Student: The target is a Tat pathway signal sequence domain protein from Alphaproteobacteria: MLTRLSPYSPLSFALALFASATSSQAQDAAADVMLELNRVDQIDTACRLTFMARNGLAEDIGSFALETVLIDAEGRVAQLTVFDFGALPAGTPRVRQFDLAELRCDTLGRVLINGVAECAGPVDCAERLRFETRTELELIG

The starting binder is a nanobody: EVQLVESGGGLVQAGESLRLSCAASGSTFNIRITGWYRQPPGKQREGVAAIVSDGKTYYAESVKGRFAISKANAKNTVYLQMNSLRPEDTAVYYCKVVQLRDSYWGQGTQVTVSS

How does it sit on the target?

Tutor: The model cannot place it reliably. Every structure and outcome here is computed, and none is measured. Numbering runs sequentially along each chain, without an antibody scheme.

Student: The first candidate changes K to N at position 56, in CDR2. What happens?

Tutor: Computed binding goes down. Neither version docks convincingly, so no contact explains why.

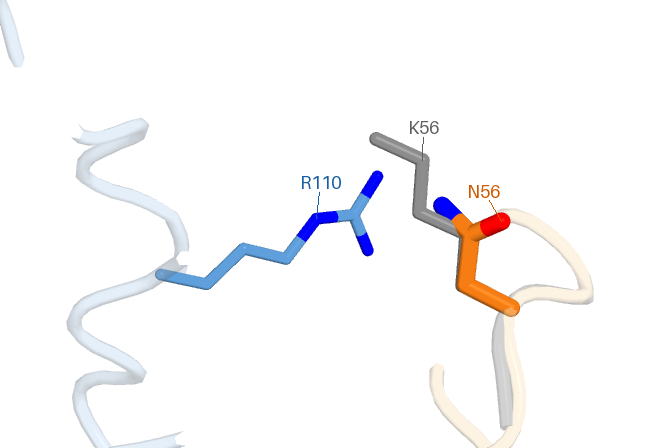
K to N at position 56, overlaid near target R110, with the old side chain gray, the new orange and the target blue. Throughout, dashed lines are the polar contacts of just the one model drawn; the text goes by what most predictions agree on, which may be fewer bonds.

Student: What about R to G at position 32, in CDR1, with V to D at position 98, in CDR3?

Tutor: That scores below the start, and its placement remains uncertain.

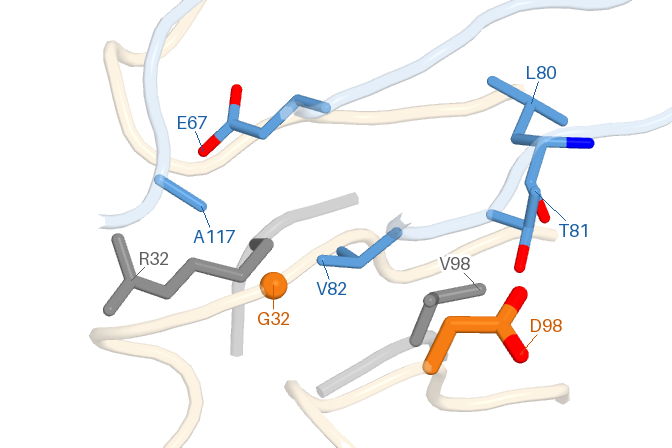
The edits to G32 and D98, with target E67, L80 and V82.

Student: And F to D at position 29, in CDR1?

Tutor: Trading the aromatic ring for an acid is predicted to weaken binding, again without a dependable interface to inspect.

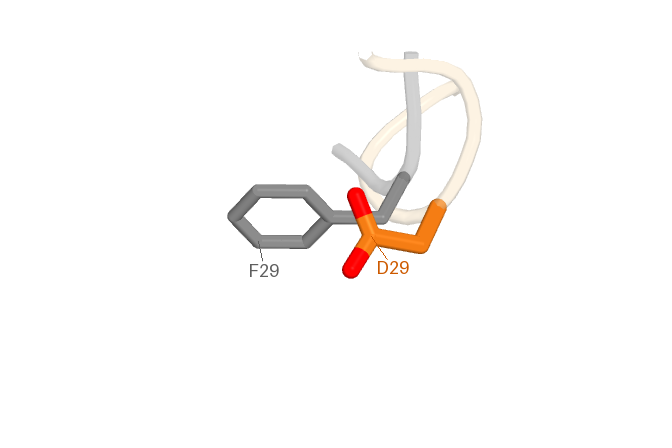
F to D at position 29, with no target residue close enough to draw.

Student: In CDR3, how do L to F at position 100 and R to G at position 101 fare?

Tutor: Predicted affinity decreases, and the binder still has no settled site.

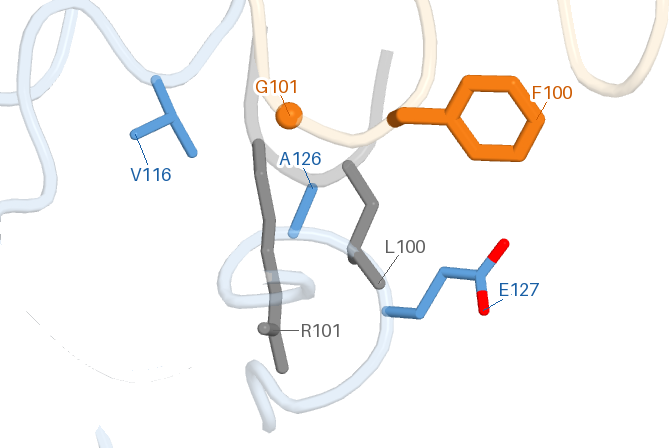
The edits to F100 and G101, overlaid near target V116, A126 and E127.

Student: What about Y to F at position 58, in CDR2, with L to M at position 100?

Tutor: This candidate is less likely to bind, by the model, with no reliable structure to say why. The start remains the best design so far.

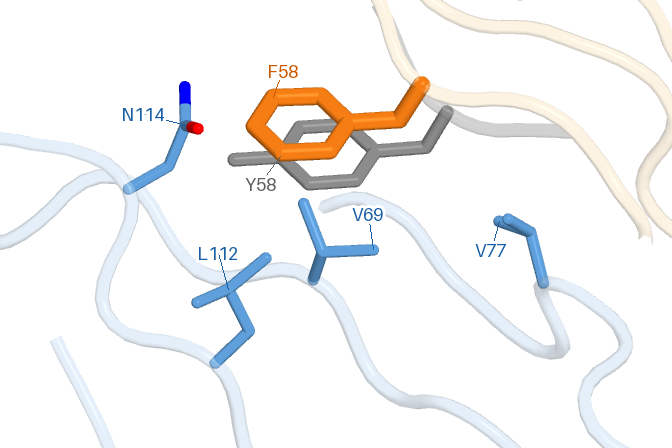
Y to F at position 58, with target V69, V77, L112 and N114.

Student: Next come I to L at position 33, in CDR1, and D to S at position 54, in CDR2.

Tutor: Computed binding goes up sharply, and both edits carry forward. The binder now has a defined position: its L33 rests against target E67, L80 and T81, while its S54 grazes target N114. Leucine's different branching may fit better, or removing an acid may ease repulsion near target E67. Their effects cannot be separated.

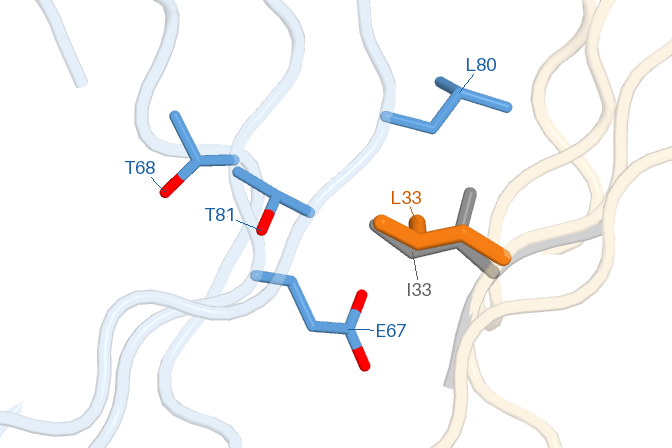
I to L at position 33, with target E67, L80 and T81.

Student: From there, take L to A at position 33 and R to Q at position 101. Besides those L33 contacts, binder R101 has a hydrogen bond to target S63 and salt bridges to D84 and E118.

Tutor: Predicted affinity decreases greatly. The binder sits differently, with A33 just brushing target A126, and Q101 skimming target R130, F131 and G141. Losing both hydrophobic bulk and charge pairing probably undoes the earlier arrangement.

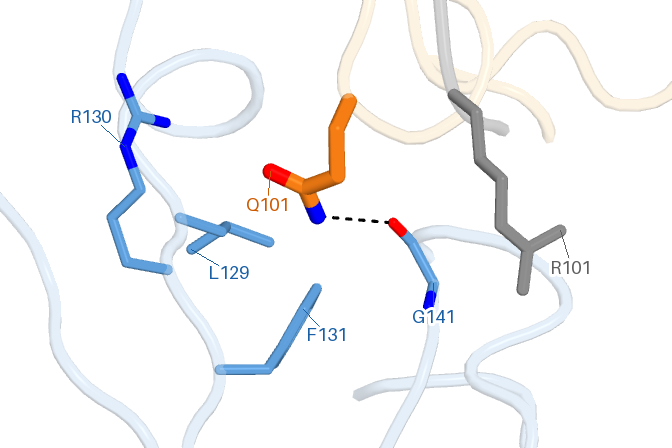
R to Q at position 101, overlaid near target R130, F131 and G141.

Student: What about V to Y at position 52, in CDR2? The valine lies against target N114.

Tutor: This is predicted to strengthen binding and becomes the best design so far. Y52 contacts target E67 and V82 and hydrogen-bonds to the backbone of T68, so its reach and polar ring tip plausibly help. The binder also shifts. Its R32 leaves target E67 and A117 for a salt bridge with D84, and its framework Y37 meets target L80. Target E67 loses binder L33 but gains a hydrogen bond from S54.

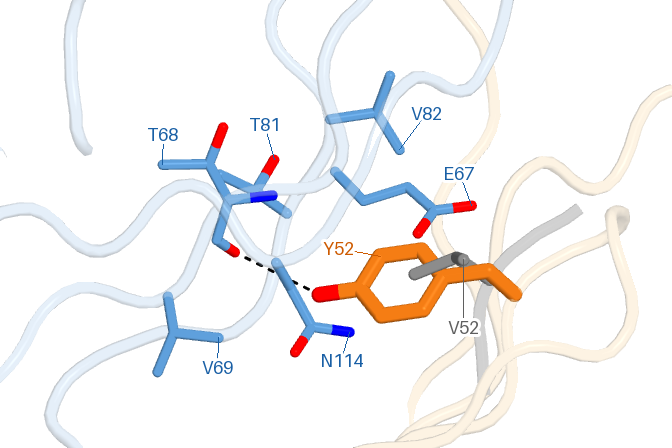
V to Y at position 52, overlaid near target E67, T68, V82 and N114.

Student: And S to D at position 103, a CDR3 residue without consistent target contact?

Tutor: It scores far below the best design so far. D103 finds no steady partner either, but the binder moves: its A50 leaves target L80, and its Y52 and T57 lose hydrogen bonds to target T68 and N114. The added charge may act indirectly; local contacts do not explain it.

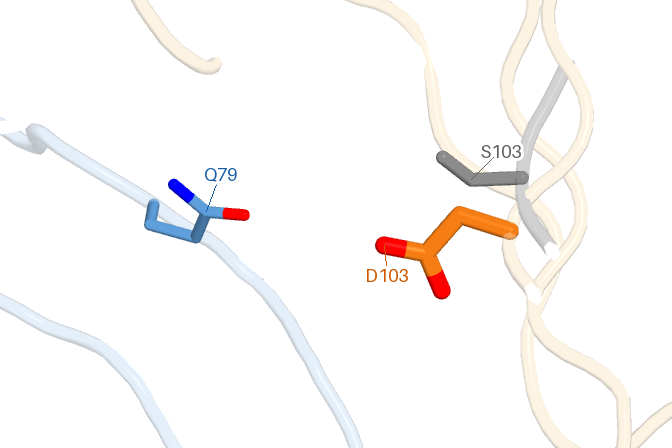
S to D at position 103, with target Q79.

Student: What of K to Y at position 56? The lysine lies along target N114 and hydrogen-bonds to its backbone.

Tutor: Computed binding goes down steeply, and the docking becomes uncertain. A rigid ring may not fit where the flexible lysine does.

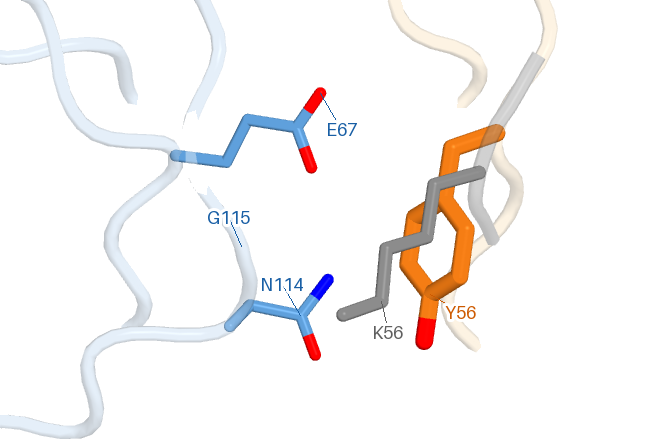
K to Y at position 56, with target E67, N114 and G115.

Student: How about L to Y at position 33 with Y to N at position 52? The leucine touches target L80 and T81, the tyrosine E67, T68 and V82.

Tutor: By the model, this candidate is far less likely to bind, and it has no trustworthy placement. Crowding at 33, lost ring contacts at 52, or both could be responsible.

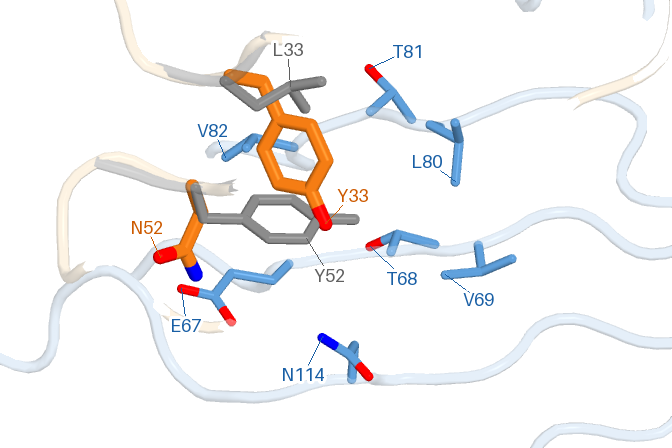
The edits to Y33 and N52, laid onto the earlier pose near target E67, L80 and V82.

Student: Next are G to D at position 55 and K to N at position 56. The glycine has no steady partner, and the lysine holds target N114.

Tutor: Predicted affinity decreases. Binder N56 touches and hydrogen-bonds to target E67, while D55 makes no lasting contact. An acid near E67 may be unfavorable, or the loop may need glycine's flexibility.

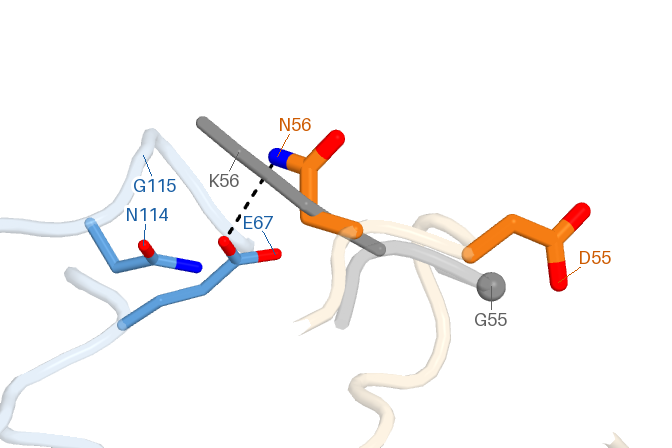
The edits to D55 and N56, with target E67, N114 and G115.

Student: What if K to N at position 56 comes with S to G at position 54? That serine hydrogen-bonds to target E67.

Tutor: Predicted affinity increases, and both edits join the best design so far. G54 has no steady contact, while N56 lies against target E67 and takes over the hydrogen bonding. Since N56 scores lower alone on the start and alongside D55, its value seems to depend on context. Perhaps glycine helps the loop position it.

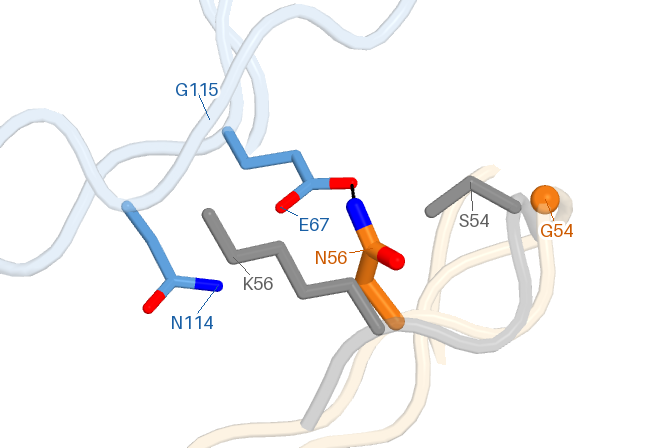
The edits to G54 and N56, with target E67, N114 and G115.

Student: What about Y to T at position 52 and L to Y at position 100? The tyrosine now rests on target E67 and V82, the leucine on D84.

Tutor: The pair is predicted to weaken binding greatly, leaving no clear docking. Threonine probably cannot span the ring's contacts, though added bulk at 100 may also matter.

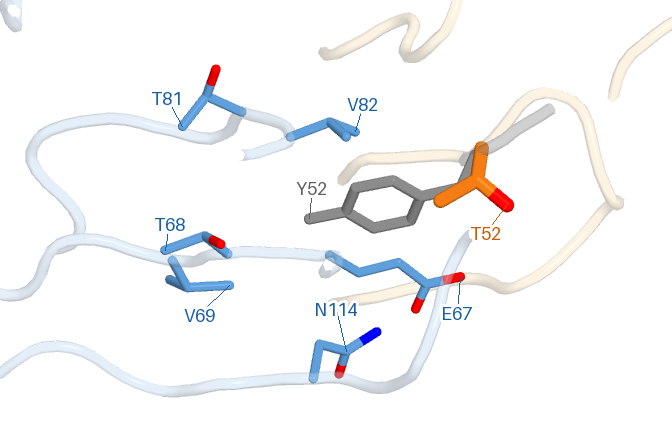
Y to T at position 52, laid onto the earlier pose near target E67 and V82.

Student: And R to K at position 32 with L to V at position 33? The arginine touches target V82 and salt-bridges D84; the leucine touches L80 and T81.

Tutor: Computed binding is about unchanged, and the edits are not kept. K32 retains target V82 without the salt bridge, V33 meets target T81 and V82, and binder L100 loses D84. Similar side chains appear tolerable, and that salt bridge seems dispensable.

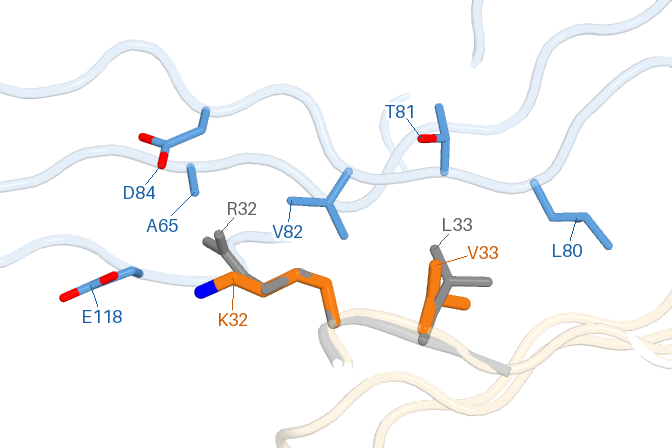
The edits to K32 and V33, with target L80, T81, V82 and D84.

Student: What about L to R at position 33 and N to H at position 56? The leucine sits on target L80 and T81, and the asparagine bonds to E67.

Tutor: That scores far below the best design so far and cannot be placed with confidence. Burying a long, charged side chain beside target L80 may be costly, and histidine may not reproduce asparagine's hydrogen bond.

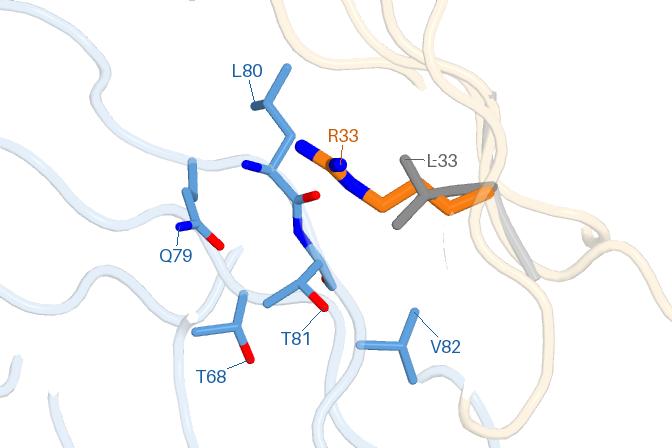
L to R at position 33, laid onto the earlier pose near target L80, T81 and V82.

Student: And R to Y at position 32 with Y to T at position 58? The arginine meets target V82 and D84, while the tyrosine nestles among V69, V77, L80, L112 and N114.

Tutor: Predicted affinity decreases sharply, and no reliable complex emerges. Threonine likely leaves that mostly hydrophobic patch uncovered, although the edit at 32 could contribute.

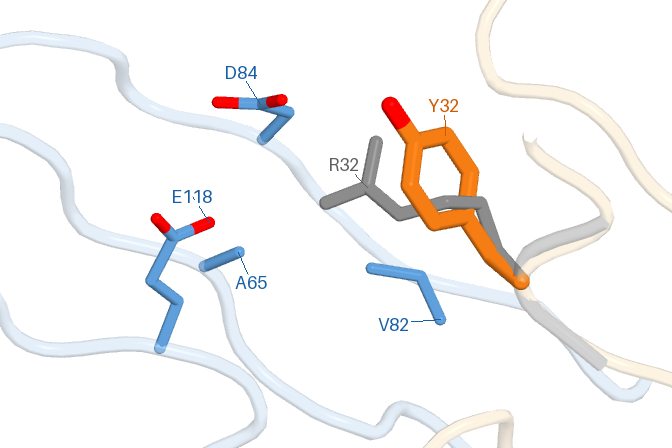
R to Y at position 32, laid onto the earlier pose near target V82, D84 and E118.

Student: Which design is best overall?

Tutor: The one with I to L at position 33, V to Y at position 52, D to G at position 54 and K to N at position 56. It scores far above the start: EVQLVESGGGLVQAGESLRLSCAASGSTFNIRLTGWYRQPPGKQREGVAAIYSGGNTYYAESVKGRFAISKANAKNTVYLQMNSLRPEDTAVYYCKVVQLRDSYWGQGTQVTVSS

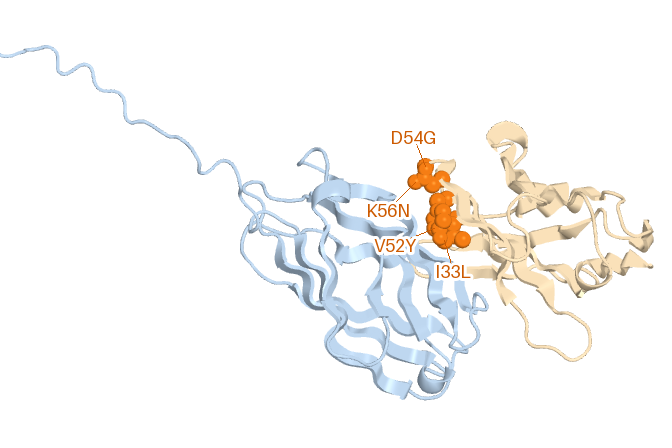
The final complex, with the target pale blue, the binder pale orange and side chains that differ from the start as orange spheres.

Student: So what does this target want from a binder?

Tutor: The predictions favor covering the hydrophobic side chains on its strands. Binder Y58 lies on the patch around target V69, V77 and L112, binder L33, Y37 and A50 gather around target L80, and binder Y52 spans target E67 and V82. That suggests aromatic rings at 52 and 58 and a medium-sized aliphatic residue at 33.

Polar contacts complete the interface. Binder N56, favored together with G54, hydrogen-bonds to target E67, while the backbones of binder G47 and T57 bond to target V77 and N114. Binder R32 and L100 meet target D84, and a long, positive side chain seems to suit position 32.

The predictions disfavor tyrosine at 56 and added acids, even at 103, which lacks a steady contact. On the less certain evidence of paired edits, they also disfavor shrinking 52 or 58 and making 33 tiny, aromatic or charged.